Designing a minibinder against an AlpA family phage regulatory protein

The target was an AlpA family phage regulatory protein from Betaproteobacteria, possibly just one domain of it. Its binding site combined helical surface with loops, and mixed charged side chains with hydrophobic ones.

Target sequence: MTNPKRLYVTLEEAAEIVSLSASTVQELVRKKDFPAPRMLSGRRVGWLLREVEEWAESRPLSDLLPPPNTGAKKPRFSGSKPVSQDDRQGA

The starting design was a helical minibinder of 88 residues: SILREQFIELLKDLISIVEFFYDMSENDKIKEYENAVKEVIKNPSIENIISLVEIFEKLVKKGVFMENNAKLIKEVLSELKELLKLAQ

The two are predicted to dock like this:
């Protein structure tokens, strides 16, 4: 089964894939907190997509929580109608 | 055209060299020149390419890039200058 998936990505593509700016990815590379690029030719480098994906999968879960949902939608009580009694005599 | 595509491929090589070896976050001039290459890729006129070559030749002469990067940049600039001869 042939996989047509792209093997290598540029800096801009890697940044887009992981939802960070290119500048942020460059900083992560400098800090060795992102996969190192590979030489594609003597003058061009790129990131192996699999390595970018592995990095993404290894990110820790965030302990930041969204704000509590305190009024986005209120259920409406359907109040019961009182039981009506017809006790009138027809005169 | 075929020449335009050849220019763009060389400019992409240049970007890759600069991006891969950009390790001085406090050096705003390197970022400025990286952006200049990107802008020329968007508008690759002969005049813009000539100006870019001149800028990078000065940067190499000043020793801004590490030696291995400077060697690769010189190769790209030489090839750009050869293409410029064909385009003019």
């Amino acid at each position: 089964m042939t996989n047509p998936k792209r093997l290598y990505v540029t800096l801009e593509e890697a940044a887009e894939i992981v939802s960070l700016s290119a500048s942020t990815v460059q900083e992560l590379v400098r800090k060795k907190d992102f996969p190192a690029p590979r030489m594609l030719s003597g003058r061009r480098v790129g990131w192996l997509l699999r390595e970018v994906e592995e990095w993404a999968e290894s990110r820790p879960l965030s302990d930041l929580l969204p704000p509590p949902n305190t009024g986005a939608k209120k259920p409406r009580f359907s109040g019961s109608k009182p039981v009506s009694q017809d006790d009138r005599q027809g005169a | 055209s075929i020449l335009r595509e050849q220019f763009i491929e060389l400019l992409k090589d240049l970007i890759s060299i600069v991006e891969f070896f950009y390790d001085m976050s406090e050096n705003d001039k390197i970022k400025e020149y990286e952006n200049a290459v990107k802008e020329v890729i968007k508008n690759p006129s002969i005049e813009n390419i000539i100006s870019l070559v001149e800028i990078f030749e000065k940067l190499v002469k000043k020793g801004v890039f590490m030696e291995n990067n400077a060697k690769l940049i010189k190769e790209v600039l030489s090839e750009l200058k050869e293409l410029l001869k064909l385009a003019q």

Nobody measured binding here, and every structure and outcome below is a computer prediction.

At the start, the binder's first helix made most of the contacts. Its Glu9 and Asp13 formed salt bridges with the target's Arg44, and Asp13 also paired with Arg43. Further along, its Phe20 rested against the target's Pro37 and Val45. Each round mutated the best design so far and was compared with it.

Round 1 tried E34D in the binder's second helix, where Glu34 only grazed the target's Gln26. The mutation shifted predicted binding unfavorably. The variant had no reliable placement on the target, and so faint an original contact did little to explain why.

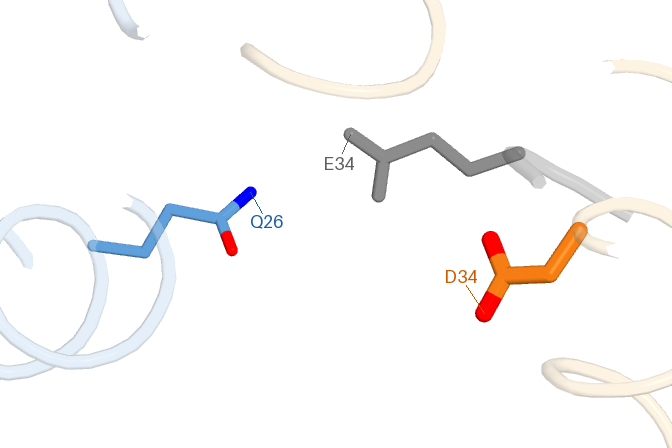
E34D laid onto the earlier design's pose near target Gln26, with the old side chain gray, the new one orange and target residues blue. Throughout, dashed lines are the polar contacts of just the one model drawn; the discussion ignores those that don't recur across predictions.

Round 2 made E19H in the first helix, where Glu19 lay against the target's Leu11. The variant's modelled hold was looser than the starting design's, and its position was uncertain. A stiff, polar ring may have fitted beside the leucine less easily than a flexible chain.

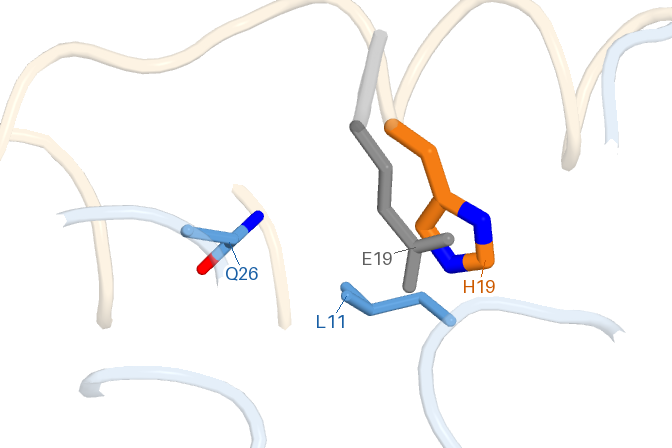
E19H with target Leu11 and Gln26.

Round 3 combined S25E+V76Y. The binder's Ser25, in a loop, had no consistent target contact, while Val76, in the fourth helix, leaned on the target's Arg43. The pair was predicted to be unfavorable for binding. No trustworthy pose emerged. Tyrosine may have crowded the arginine, but either mutation could have been responsible.

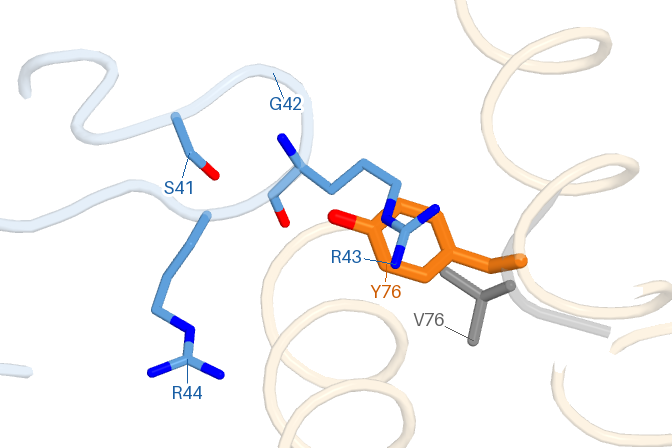
V76Y laid onto the earlier pose, near target Gly42, Arg43 and Arg44.

Round 4 tested E79I, replacing a fourth-helix glutamate that formed a salt bridge with the target's Arg43. Predicted affinity decreased, and the binder could not be placed with confidence. Isoleucine cannot pair with a positive charge, so losing the bridge was the likely cost.

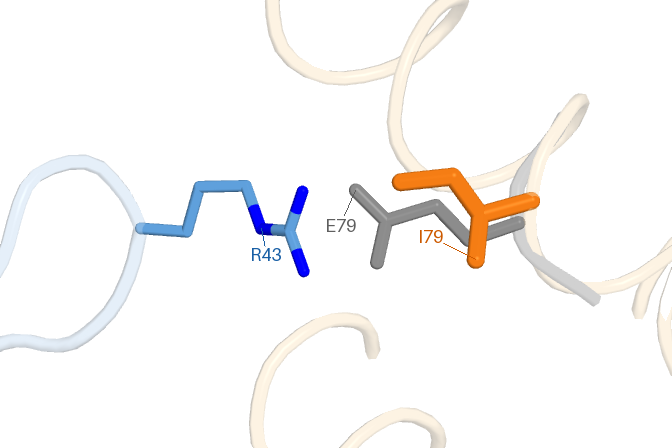
E79I laid onto the earlier pose beside target Arg43.

Round 5 introduced D23L in the first helix, where Asp23 had no lasting contact with the target. Modelled binding shifted strongly in its favor, and this became the best design so far. Leu23 nestled against the target's Gln26, Val29, Pro37 and Trp47. The binder's Tyr22 also gained contact with Gln26 and a hydrogen bond to Arg30, while the backbone of Ser25 bonded to that same arginine. Burying a charged aspartate is costly, whereas leucine could cover this largely hydrophobic patch and probably helped its neighbors settle too.

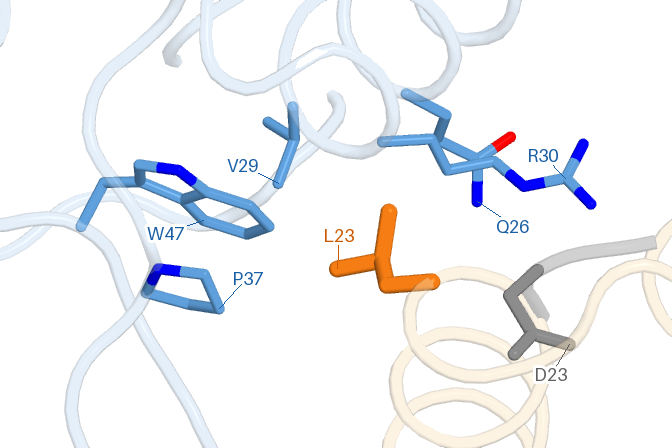
D23L with target Gln26, Val29, Arg30, Pro37 and Trp47.

Round 6 made L23E, changing the leucine that now sat on that patch. The computed hold was far looser. Glu23 kept no steady contact, the binder moved, and its Tyr22 and Ser25 lost their hydrogen bonds to the target's Arg30, although its Lys12 reached Arg44. Like aspartate, glutamate seemed ill suited to a greasy surface.

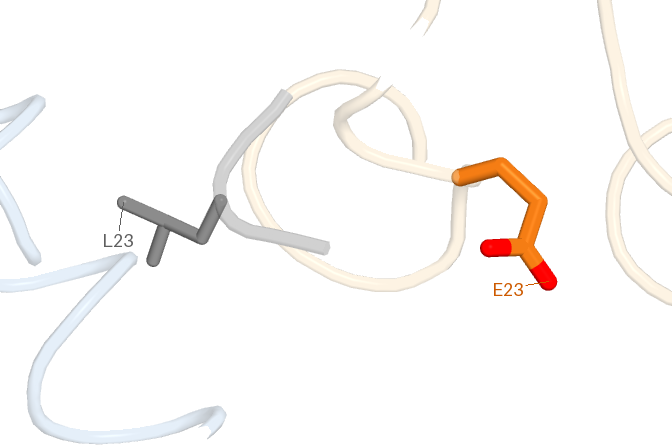
L23E, with the old binder laid onto the new pose and no target residue close enough to draw.

Round 7 tried Y22K. In the best design so far, Tyr22 lay across the target's Gln26 and Arg30 and hydrogen-bonded to Glu27 and Arg30. The mutation was predicted to be highly unfavorable. Lys22 kept only a backbone bond to Arg30. New contacts appeared elsewhere, but the binder's Ser25 and Asp28 let go of Arg30. Lysine offered neither ring nor hydroxyl, and its charge may have repelled the arginine.

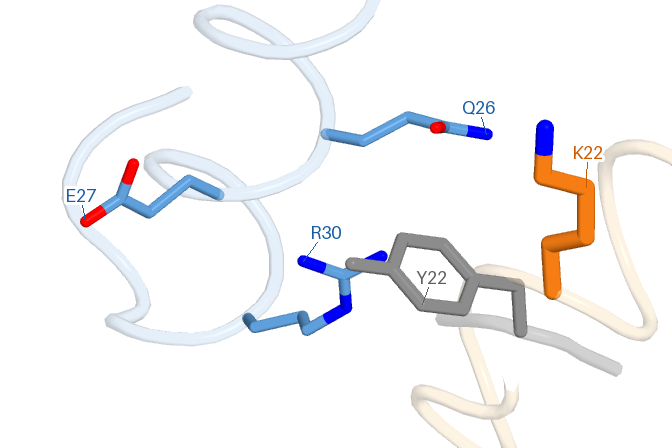
Y22K with target Gln26, Glu27 and Arg30.

Round 8 tested S25Q, at the loop serine whose backbone bonded to the target's Arg30. Expected affinity fell. Gln25 made no consistent contact, and the salt bridge from the binder's Asp28 to Arg30 disappeared. Even a backbone bond can depend on the side chain, and serine may have helped shape this loop.

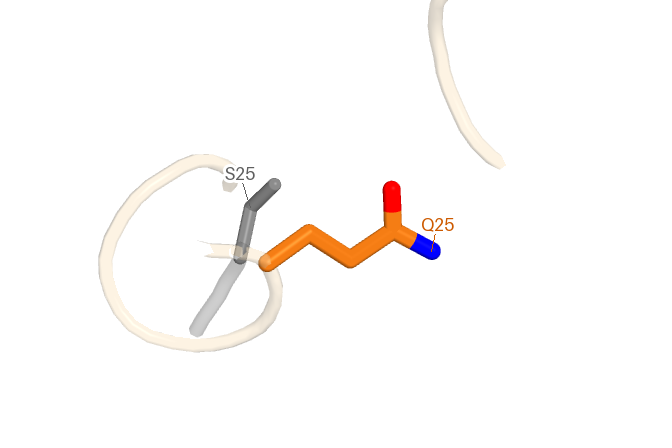
S25Q, with the old binder laid onto the new pose and no target residue near enough to draw.

Round 9 paired E19M+F20Y in the first helix. Glu19 touched the target's Leu11 and sat near the like charge of its Glu12, while Phe20 covered Pro37 and Val45. Together the mutations shifted predicted binding favorably, and both were carried forward. Met19 reached Trp47 as well as Leu11, and Tyr20 added Met39 to the old ring's contacts. A few interactions lapsed, including the salt bridge from the binder's Lys38 to Glu12. Less charge repulsion and broader packing plausibly outweighed those losses, though neither mutation could be credited alone.

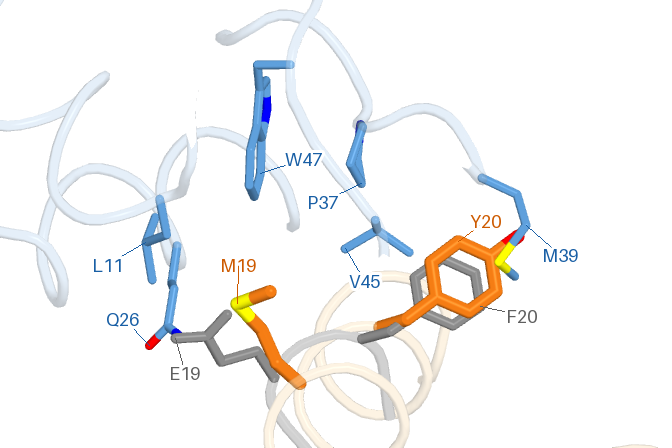
E19M+F20Y with target Leu11, Pro37, Met39, Val45 and Trp47.

Round 10 made L23D+E32I. Leu23 occupied the patch around the target's Val29 and Trp47, and Glu32, in the second helix, had no regular contact. Judged against the best design so far, the modelled hold was much looser, with no dependable pose. Round 5 made the returning aspartate the likelier cause, but E32I may have contributed.

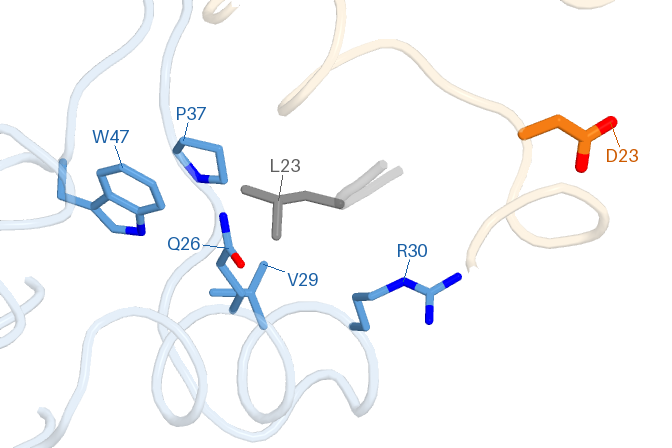
L23D laid onto the earlier pose, with target Gln26, Val29, Pro37 and Trp47.

Round 11 tried I17W+E26W. The binder's Ile17 rested on the target's Arg43, and its loop residue Glu26 brushed Arg30. The combination was computed to be very unfavorable, and the binder's placement became uncertain. Either tryptophan might have been too bulky for its surroundings.

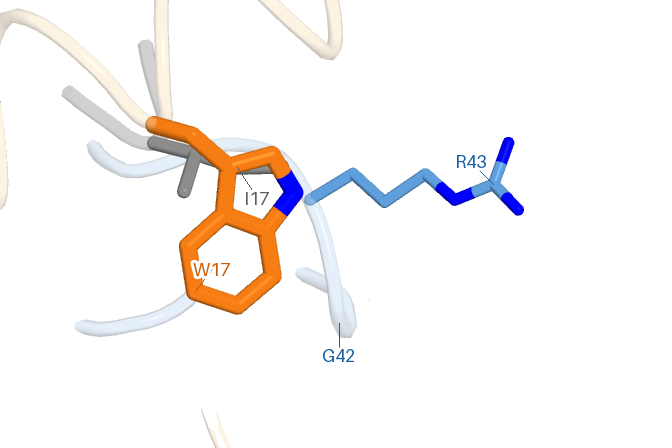
I17W laid onto the earlier pose near target Gly42 and Arg43.

Round 12 tested S16V+V76P. The binder's Ser16 touched the target's Arg44 and hydrogen-bonded to the backbone of Val45, while Val76 contacted Arg43. Predicted affinity dropped sharply, and no convincing pose remained. Valine lacks serine's hydroxyl and proline tends to break helices, so each offered a plausible explanation.

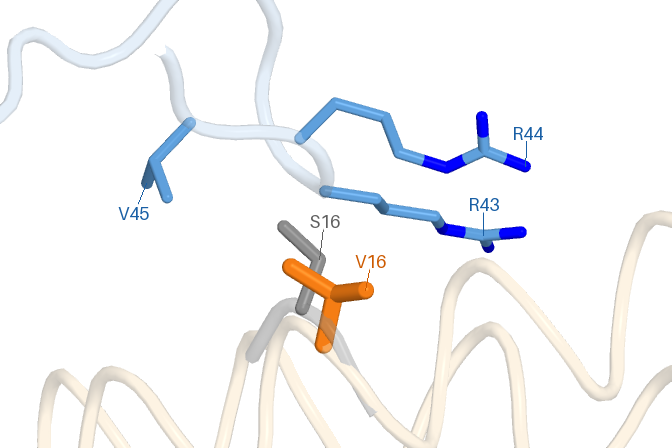
S16V laid onto the earlier pose, with target Arg43, Arg44 and Val45.

Round 13 combined D13E+L23E. The binder's Asp13 bridged the target's Arg43 and Arg44, and Leu23 filled the hydrophobic patch. Modelled binding shifted heavily for the worse, leaving the pose unresolved. L23E had already done great damage alone, so this said little about the longer acid at position 13.

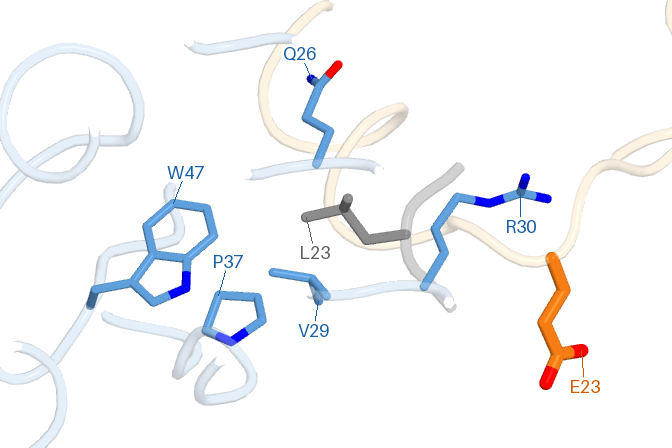
L23E laid onto the earlier pose, with target Gln26, Val29, Pro37 and Trp47.

Round 14 made M19Q, replacing the methionine that lay against the target's Leu11 and Trp47. The predicted hold was looser. Gln19 still touched Leu11 and gained a hydrogen bond to the target's Glu12, but it lost Trp47, and the binder's Glu34 lost its bond to Gln26. Hydrophobic packing apparently mattered more here than a new polar contact.

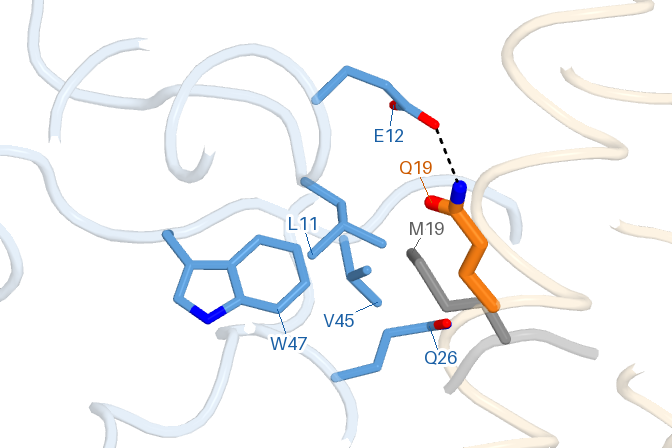
M19Q with target Leu11, Glu12 and Trp47.

Round 15 tried E9S+L23F. The binder's Glu9 held the target's Arg44 through a salt bridge and a backbone hydrogen bond, and Leu23 sat against Val29, Pro37 and Trp47. The pair was expected to be strongly unfavorable, and gave no reliable pose. Serine could not keep the bridge, and phenylalanine may have been too large, but their effects could not be separated.

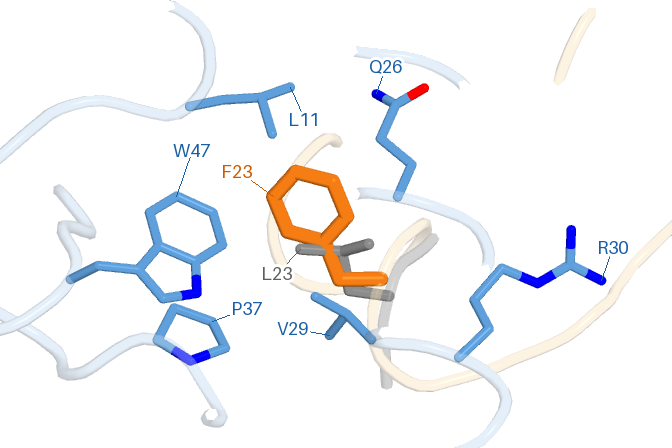
L23F with target Gln26, Val29, Pro37 and Trp47.

Round 16 tested Y22L+K38Q. The binder's Tyr22 engaged the target's Gln26, Glu27 and Arg30, while Lys38 no longer had a steady contact. Computed affinity decreased steeply, and the binder lacked a well-defined position. Losing tyrosine's ring and hydroxyl would fit round 7, although K38Q was not tested separately.

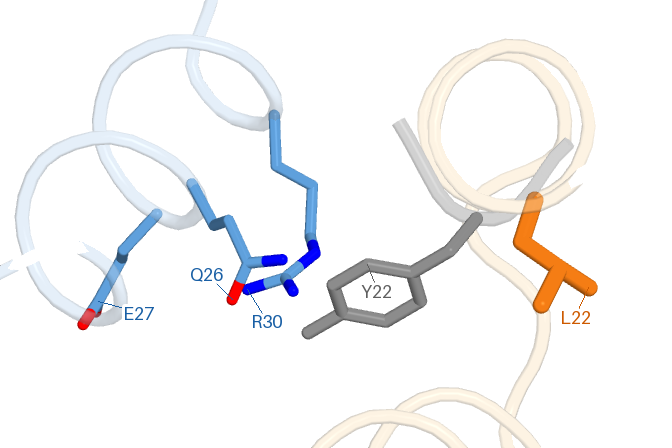
Y22L with target Gln26, Glu27 and Arg30.

Round 17 made L72I in the fourth helix, where Leu72 just skimmed the target's Gly42. The mutation shifted predicted binding favorably and was kept. Ile72 lightly touched both Gly42 and Arg43, contacts too slight to explain the gain.

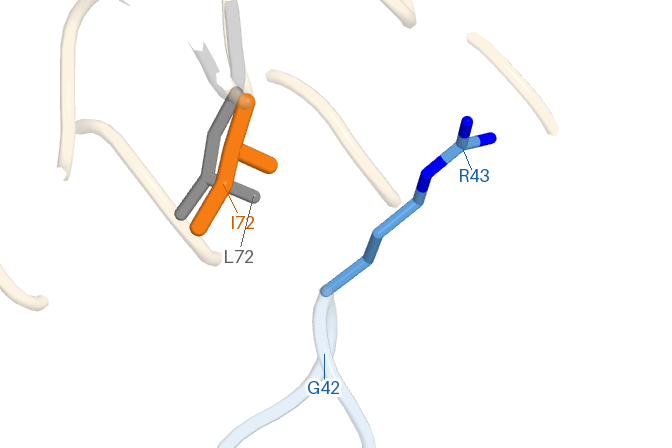
L72I with target Gly42 and Arg43.

The best design overall carried E19M+F20Y+D23L+L72I. It was predicted to bind far better than the starting design, with a confidently modelled interface.

Final sequence: SILREQFIELLKDLISIVMYFYLMSENDKIKEYENAVKEVIKNPSIENIISLVEIFEKLVKKGVFMENNAKIIKEVLSELKELLKLAQ

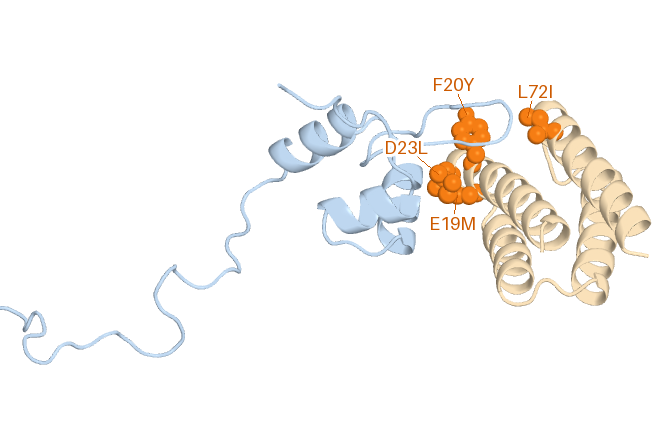
The whole final complex, with the target pale blue, the binder pale orange and side chains that differ from the start as orange spheres.

The predictions favored a hydrophobic center with polar contacts on either side. The clearest preference was for leucine at binder position 23, against the target's Val29, Pro37 and Trp47. Beside it, they favored methionine at 19 for the target's Leu11 and Trp47, accompanied by an aromatic ring at 20 over Pro37 and Val45. On one flank, the binder's Tyr22 and Ser25 were worth keeping for the target's Arg30, which also paired with Asp28.

On the other flank, the target's Arg43 and Arg44 were met by acids at binder positions 9, 13, 75 and 79, though only the acid at 79 was removed in isolation. The binder's Ser16 bonded to the target backbone, Ile17 and Val76 supplied packing, and isoleucine was preferred to leucine at 72. The predictions argued against acids at 23, histidine or glutamine at 19, lysine at 22, glutamine at 25, aspartate at 34 and isoleucine at 79. Bulky replacements near Arg43 and proline in the fourth helix also looked risky, but were tried only alongside other mutations.